# Editing a nanobody against a tetratricopeptide repeat protein

The target is a tetratricopeptide repeat protein, or one domain of it: DATAQFLLGFAYATGEGVRQDNRTAVEWFRKAADQGDAKAQYYLGVAYATGKGVRQDNRTAVEWYRKAADQGDATAQYNLG

The starting nanobody, numbered sequentially along its chain: QVQLQESGGGSVQAGGSLKLSCAASGRTSGIETYGWFRQAPGQDREFVATIDWDGGTEYADSVKGRFTISRDNAKNTGYLQMNSLKPEDTAVYYCAALSTLSYSSYDFRLYWGQGTQVTVSS

In silico complex, binder last:
Amino acid sequence: DATAQFLLGFAYATGEGVRQDNRTAVEWFRKAADQGDAKAQYYLGVAYATGKGVRQDNRTAVEWYRKAADQGDATAQYNLG
Amino acid sequence: QVQLQESGGGSVQAGGSLKLSCAASGRTSGIETYGWFRQAPGQDREFVATIDWDGGTEYADSVKGRFTISRDNAKNTGYLQMNSLKPEDTAVYYCAALSTLSYSSYDFRLYWGQGTQVTVSS
Repeated sequence: DATAQFLLGFAYATGEGVRQDNRTAVEWFRKAADQGDAKAQYYLGVAYATGKGVRQDNRTAVEWYRKAADQGDATAQYNLG
Repeated sequence: QVQLQESGGGSVQAGGSLKLSCAASGRTSGIETYGWFRQAPGQDREFVATIDWDGGTEYADSVKGRFTISRDNAKNTGYLQMNSLKPEDTAVYYCAALSTLSYSSYDFRLYWGQGTQVTVSS
């Protein structure tokens, strides 16, 4: 279930309930994003845009935002604009 | 603001069963997902099970077939039925709840309970 993977990524990104670890967060977000979870695609895009847990890469961030936007996600579409 | 209170932990012999409960209070109408995680001494917190608002579930391979997650939305409570317990299941078990404030802005909030100890003796 991609939602469980997103939950783990979100927990590590925010440090709520676990010790914050942006690299671990990205690993979980990528697993969920590869299964098509729009929430995870969006937060993976945020990670690339901010350089948290990965080297900053705006092109990669936009690619992930577009994947989330293709699922009708208004927030991801806003960030592409 | 959601508060989670776990109960049902304790000590049991290998092969035994326990049922954990996670009672949510506060602004519970937005809870999308209940999850159970566990943490043994000296280890990272690990995923056990989740259940989505529509009943979809996921389990860690180590508990599949032995544990069952469920939820009662009328009671704002998540449950974890743990059967065929093994000493390896010994850990503090934490309930988590993902609350959705707005999907359009990805405004989520993750809440954790205080943890309940499960000890399985061989």

All structures and binding outcomes here are computed predictions, not measurements.

## Step 1: F108→Y

What is the predicted binding outcome of F108→Y in the binder's CDR3?

Result: No meaningful shift. F108 lies against target K39 and Y43, while tyrosine keeps K39 and trades Y43 for F10. Either aromatic ring seems to suit this helical surface. The starting sequence remains the working design.

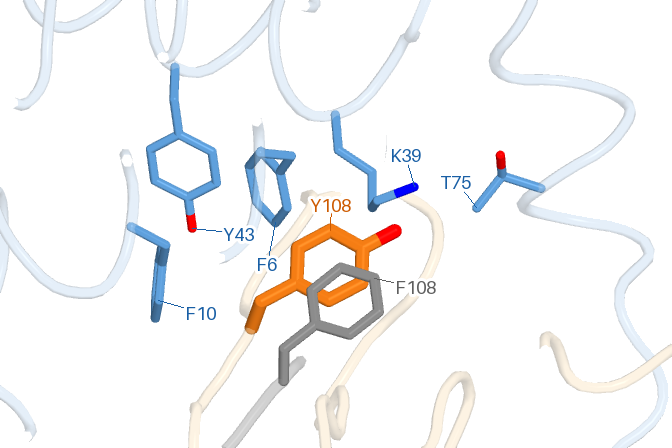
F108→Y near target F6, F10, K39, Y43 and T75, with the old side chain gray, the new one orange and target residues blue. These views use one predicted model apiece and draw its polar contacts as dashes; some don't hold up in repeat predictions, and the text doesn't count them.

## Step 2: D52→G and D107→V

Are D52→G in CDR2 and D107→V in CDR3, made together, predicted to harm binding?

Result: No, they are predicted to help. D52 only grazes target T3, and glycine grazes T3 and A4. Neither residue at 107 holds a lasting contact.

Elsewhere, binder T33, F37 and D44 gain contact with target L7, V18 and R19, respectively. Binder F47 leaves target A4, and binder E58 eases away from the like-charged target D1. The pair may let the nanobody settle differently, though this step cannot divide the credit. Both edits enter the working design.

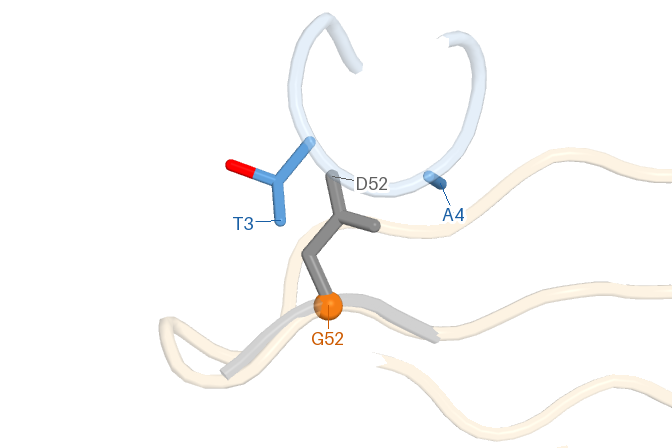
D52→G near target T3 and A4, with the old binder laid onto the new pose.

## Step 3: E32→S

Assume E32→S is introduced in CDR1. Is binding predicted to drop?

Result: No, it is predicted to stay level. E32 forms a salt bridge with target K39, which the short, neutral serine does not replace. The bridge apparently adds little, as is common for charge pairs that compete with water. E32 stays.

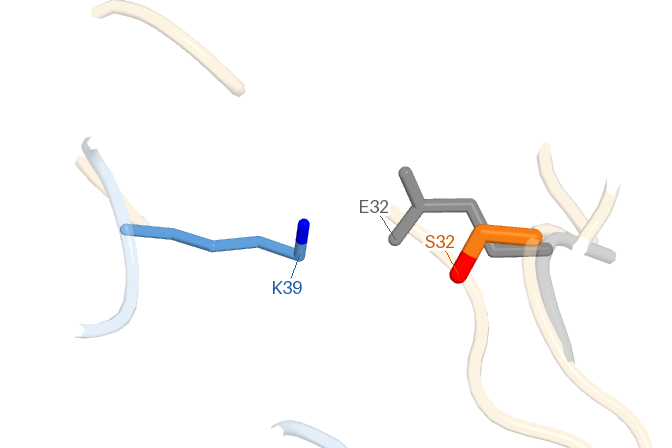
E32→S beside target K39.

## Step 4: E58→W

What does E58→W in CDR2 do to predicted binding?

Result: It reduces it. E58 hydrogen-bonds to target Q5 and the D1 backbone and rests against A4, Q5 and W28. Tryptophan touches only D1 and A4, without those bonds. Binder T33 gains target T3, but framework residues F37, D44 and F47 lose target V18, R19 and W28. The bulky ring probably fits this partly polar site poorly. E58 stays.

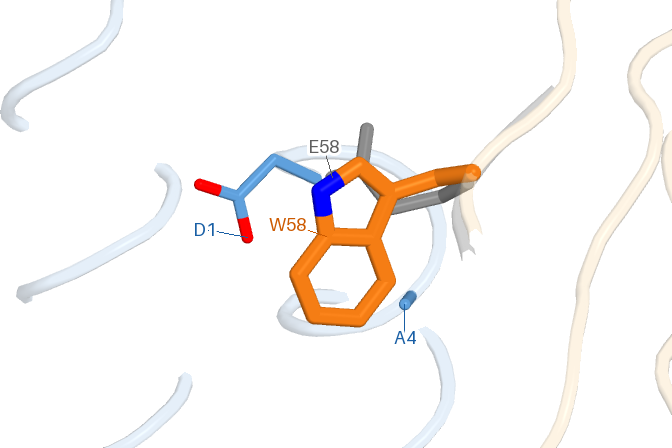
E58→W near target D1 and A4, with the old binder laid onto the new pose.

## Step 5: G52→D

Is G52→D in CDR2 deleterious to predicted binding?

Result: Yes, it is deleterious in the prediction. Glycine's light touch on target T3 and A4 disappears, and aspartate finds no lasting partner. Binder D44 and F47 lose target R19 and W28, and binder T50 loses its hydrogen bond to the target's A4 backbone.

Because V107 is still present, this comparison isolates a benefit from glycine in the current sequence. Here aspartate may be paying the cost of bringing a charge near the interface without a bond in return. G52 stays.

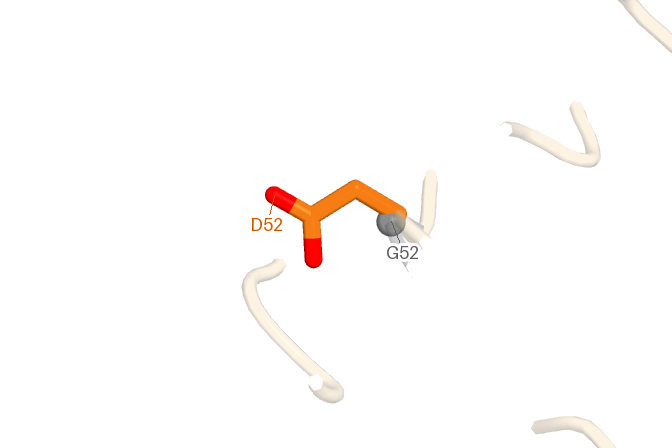
G52→D, with the old binder laid onto the new pose and no target residue close enough to draw.

## Step 6: L98→F

Suppose CDR3 carries L98→F. Is binding predicted to fall?

Result: Yes, it is predicted to fall. Both side chains lie against target F6, L7 and F10. With phenylalanine, however, binder T50 loses its hold on target A4, and binder Y106 loses its backbone hydrogen bond to target Y43. The larger ring may prop the surfaces apart. L98 stays.

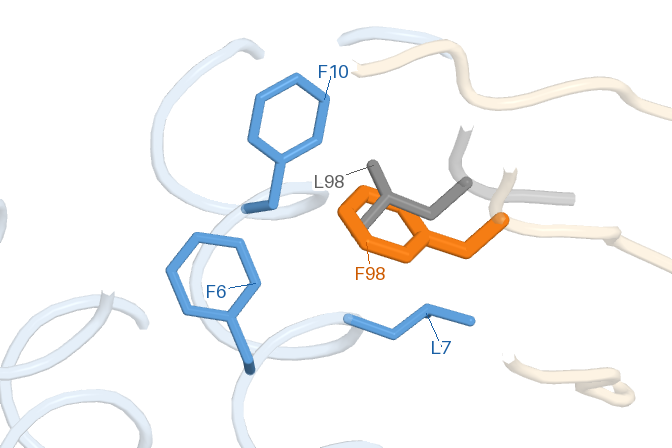
L98→F against target F6, L7 and F10.

## Step 7: Y34→F

What binding outcome is expected from Y34→F in CDR1?

Result: No appreciable change. Both rings merely brush target L7, so the hydroxyl seems to do little at the interface. Y34 stays.

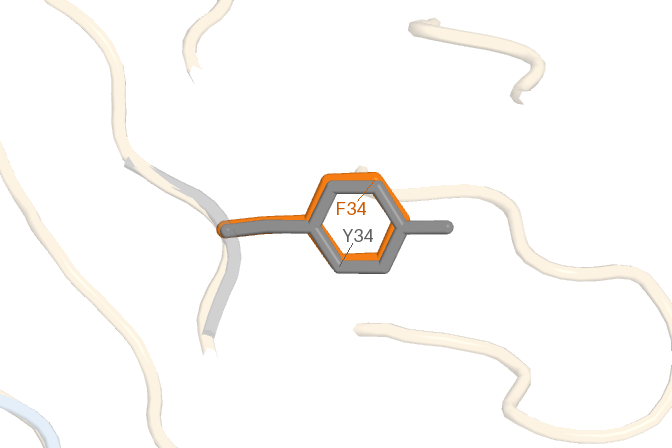
Y34→F, with no target residue close enough to draw.

## Step 8: S105→T

Is S105→T in CDR3 predicted to be harmful to binding?

Result: No, it is predicted to be neutral. The backbone of S105 hydrogen-bonds to target T75, whereas threonine makes no persistent contact. That bond appears dispensable. S105 stays.

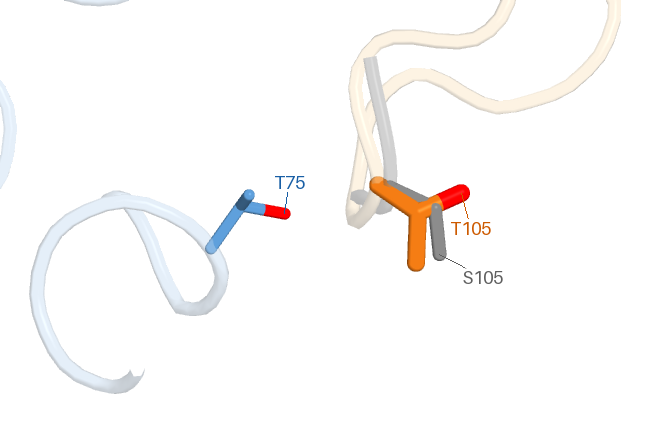
S105→T beside target T75.

## Step 9: T33→A

Assume T33→A is made in CDR1. Is binding predicted to weaken?

Result: No, it is predicted to strengthen. Threonine and alanine both contact target L7, and binder E58 loses its hydrogen bond to the target's D1 backbone, so the contacts do not explain the gain. A small nonpolar side chain may simply sit more comfortably against leucine. A33 joins the working design.

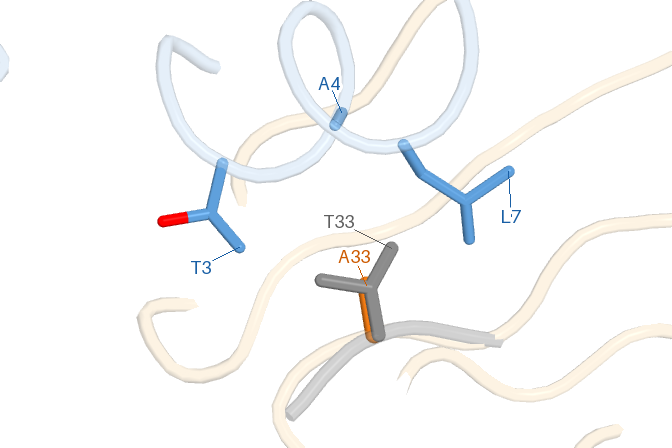
T33→A near target T3, A4 and L7.

## Step 10: T50→N and L110→Y

What is the predicted outcome of combining T50→N in CDR2 with L110→Y in CDR3?

Result: A large reduction in predicted binding, and the model cannot place the binder reliably. In the working design, T50 hydrogen-bonds to the target's A4 backbone and nestles against A4 and L8, while L110 covers target L7, F10 and A11. A more polar amide or a bulkier ring could each disturb this nonpolar helix face, so neither can be singled out. Both edits are dropped.

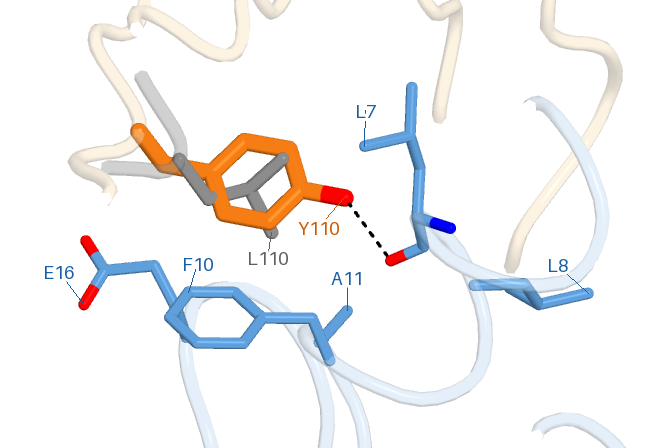
L110→Y near target L7, L8, F10, A11 and E16.

## Step 11: G56→A and E58→L

Are G56→A and E58→L, both in CDR2, deleterious to predicted binding?

Result: Yes, the pair is predicted to be deleterious. G56 skims target D1 and A4, and alanine rests against D1. Leucine at 58 removes a like charge near target D1 and keeps W28, but gives up both the packing and the hydrogen bond with Q5. Binder F47 also loses target W28, and binder T50 its bond to target A4.

Losing Q5 is a plausible cause, although replacing a flexible glycine could also strain the loop. Neither edit is kept.

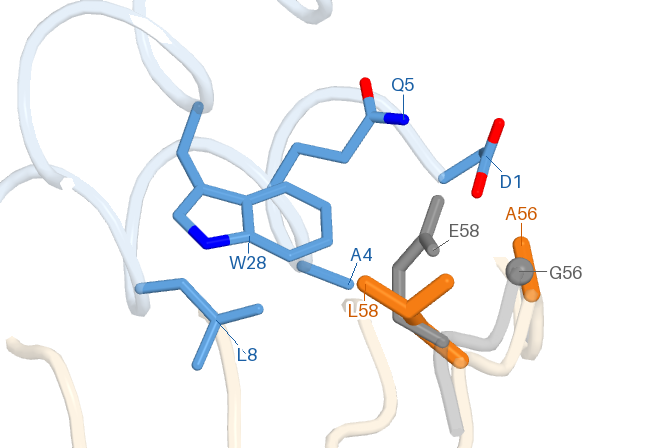
E58→L and G56→A near target D1, A4, Q5, L8 and W28.

## Step 12: G52→D

Assume G52→D is introduced in CDR2, now with A33 present. Is binding predicted to drop?

Result: No, it is predicted to rise. Where glycine barely reaches target T3 and A4, aspartate now sits against both and hydrogen-bonds to the D1 backbone. Binder E58 also gains target L8.

Only T33→A separates this background from that of step 5, where the same edit lowers predicted binding. Alanine may leave room for a pose in which aspartate finds a partner. An edit's value can thus depend on the rest of the sequence. D52 returns to the working design.

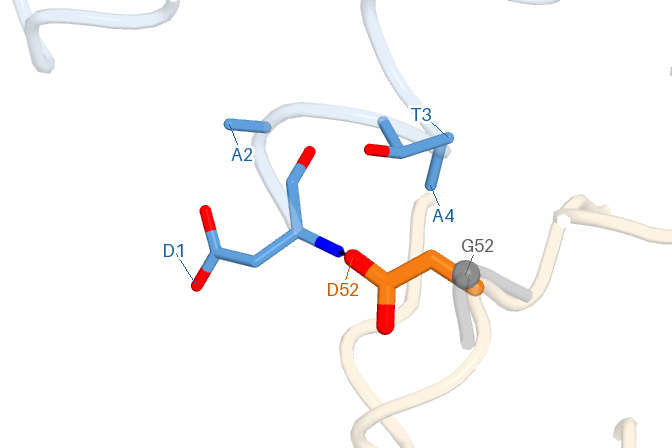
G52→D beside target D1, A2, T3 and A4.

## Step 13: E58→Q

How does E58→Q in CDR2 affect predicted binding?

Result: It lowers it. Glutamine removes the like charge near target D1 and preserves both the hydrogen bond to Q5 and the contacts with L8 and W28. Only the close packing against Q5 is lost, so the contacts give little explanation. A carboxylate, being a stronger hydrogen-bond acceptor, may hold Q5 better. E58 stays.

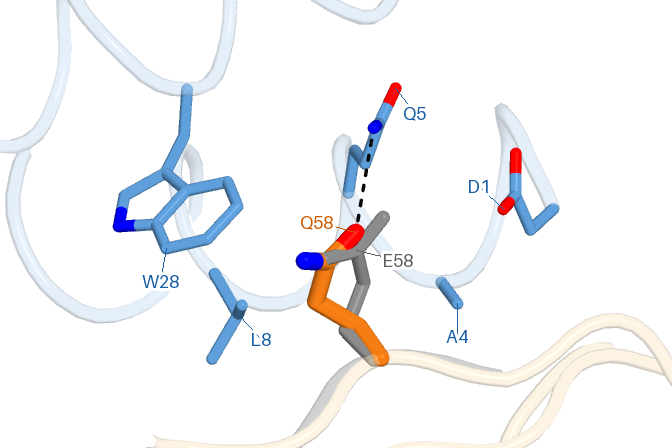
E58→Q near target D1, A4, Q5, L8 and W28.

## Step 14: S105→G

Is S105→G in CDR3 expected to damage binding?

Result: No, it is expected to be neutral. Like threonine, glycine lets go of the backbone hydrogen bond to target T75, again at no evident cost. S105 stays.

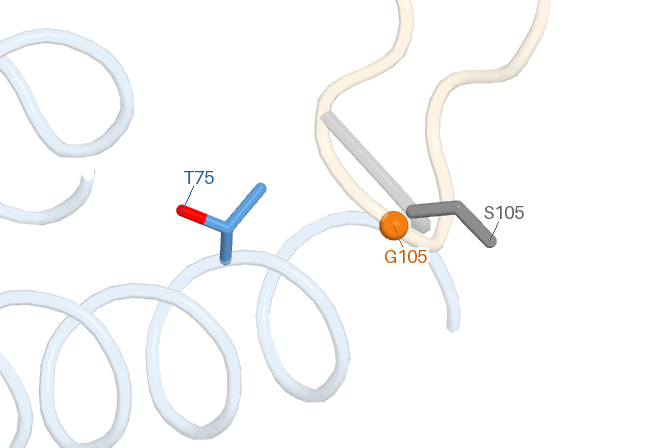
S105→G beside target T75.

## Step 15: L98→N

If CDR3 carries L98→N, is binding predicted to decline?

Result: Yes, it is predicted to decline sharply. Leucine spans target F6, L7 and F10, but asparagine reaches only L7. Binder E58 and Y106 also lose target L8 and K39. A polar amide is probably a poor cover for this hydrophobic patch. Taken with step 6, this suggests that both size and nonpolar character matter. L98 stays.

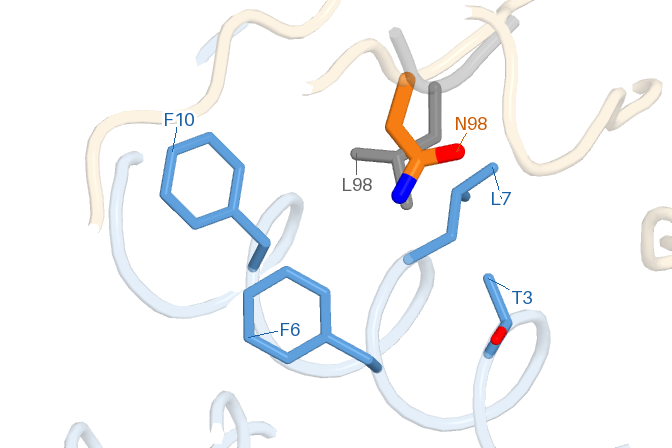
L98→N near target T3, F6, L7 and F10.

## Step 16: D52→Y

What is the computed binding outcome of D52→Y in CDR2?

Result: A large reduction, with no trustworthy placement of the binder. Aspartate fits against target T3 and A4 and bonds to the D1 backbone. Tyrosine is probably too large for a spot that has accommodated glycine and, given A33, aspartate. D52 stays.

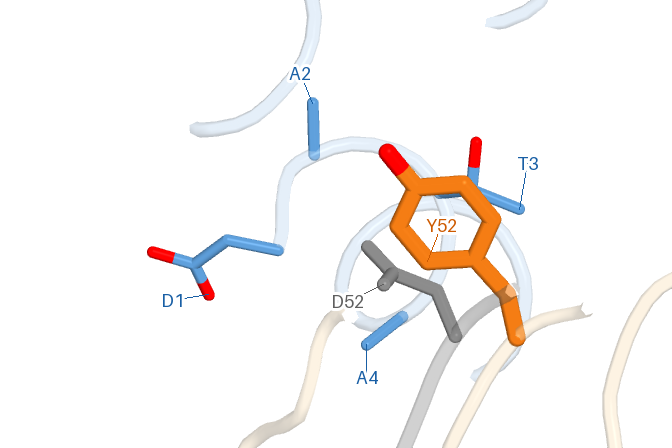
D52→Y beside target D1, A2, T3 and A4.

## Step 17: A33→E and T50→F

Are A33→E in CDR1 and T50→F in CDR2 together predicted to impair binding?

Result: Yes, severely in the prediction, which settles on no dependable binding arrangement. A33 touches target L7, and T50 meets target A4 and L8 while bonding to the A4 backbone. Glutamate would put a charge beside leucine, and phenylalanine would add bulk while removing the hydroxyl. Either could be responsible, and both are discarded.

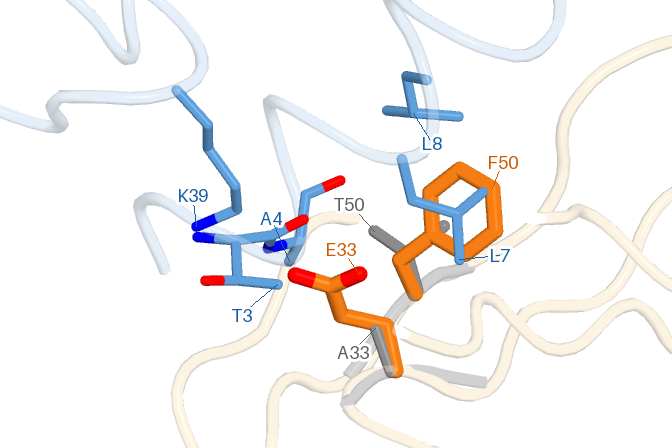
T50→F and A33→E near target T3, A4, L7, L8 and K39, with the variant laid onto the earlier design's pose.

## Step 18: I51→P

Assume I51→P is introduced in CDR2. Is binding predicted to drop?

Result: Yes, it is predicted to drop steeply. Both residues only graze target A4. Binder A33 gains target T3, but binder D52 and E58 lose target A4 and L8. Proline restricts the backbone and lacks an amide hydrogen, so it may distort the stretch that positions binder T50 and D52. I51 stays.

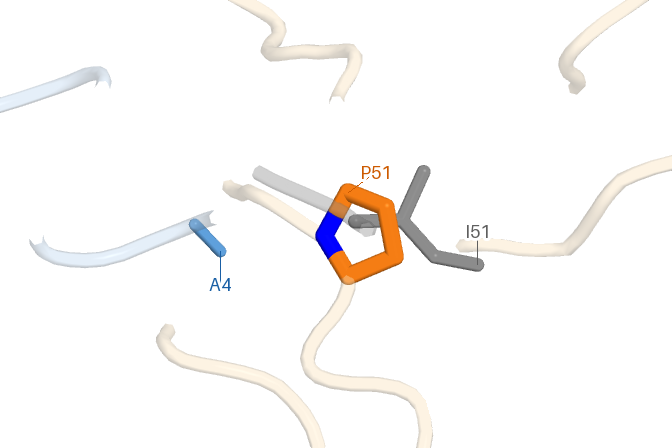
I51→P near target A4.

## Step 19: S105→N

What is the predicted binding outcome of S105→N in CDR3?

Result: No meaningful shift. Asparagine loses serine's backbone hydrogen bond to target T75 and forms no stable replacement. As with threonine and glycine, the position appears tolerant. S105 stays.

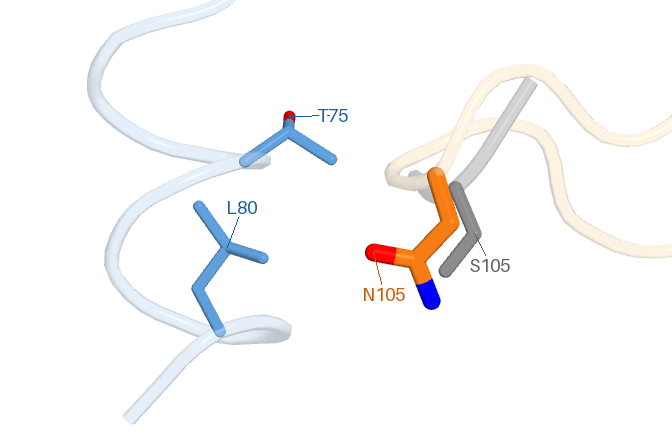
S105→N near target T75 and L80.

## The final design

The best design overall is the one from step 12: QVQLQESGGGSVQAGGSLKLSCAASGRTSGIEAYGWFRQAPGQDREFVATIDWDGGTEYADSVKGRFTISRDNAKNTGYLQMNSLKPEDTAVYYCAALSTLSYSSYVFRLYWGQGTQVTVSS

It differs from the start by T33→A and D107→V, since position 52 has returned to aspartate. It is predicted to bind far better than the start, with a confidently modelled interface. The contribution of V107 is never tested alone.

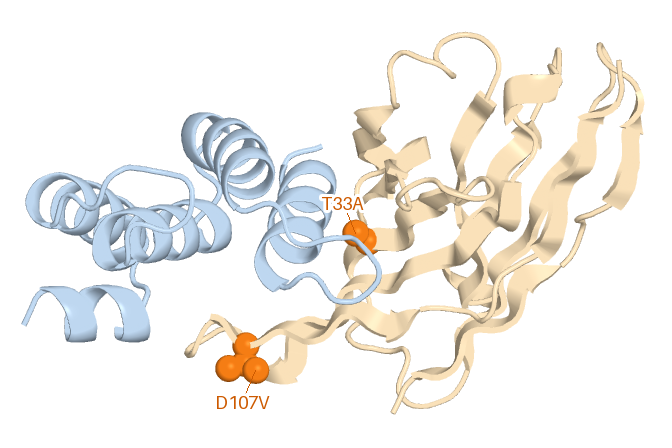
The final complex, with the target pale blue, the binder pale orange and side chains that differ from the start as orange spheres.

## What this target wants from a binder

The predictions favor closely fitted nonpolar cover for the target's first helix. Binder L98, F108 and L110 together cover target F6, L7, F10 and A11, while framework F37 and F47 meet target L7, L8, V18 and W28. Leucine is preferred at 98 over phenylalanine and especially asparagine. Alanine is preferred to threonine at 33, and either phenylalanine or tyrosine serves at 108.

Around target D1 to Q5, the predictions favor modestly sized hydrogen-bonding side chains: T50, D52 when paired with A33, and E58, despite its like charge near D1. The evidence on replacing T50 or L110 comes only from paired edits.

Other modelled contacts are never tested by an edit. Binder Y106 lies against target A38, K39 and Y42 and hydrogen-bonds to Y43 and D73. Binder D44, R45 and W112 hold the target loop from E16 to R19, including a salt bridge from D44 to R19.

Binder positions 32, 34 and 105 tolerate the substitutions tried. The predictions argue against tyrosine at 52, proline at 51, replacing the glutamate at 58, and a bulkier or polar side chain at 98.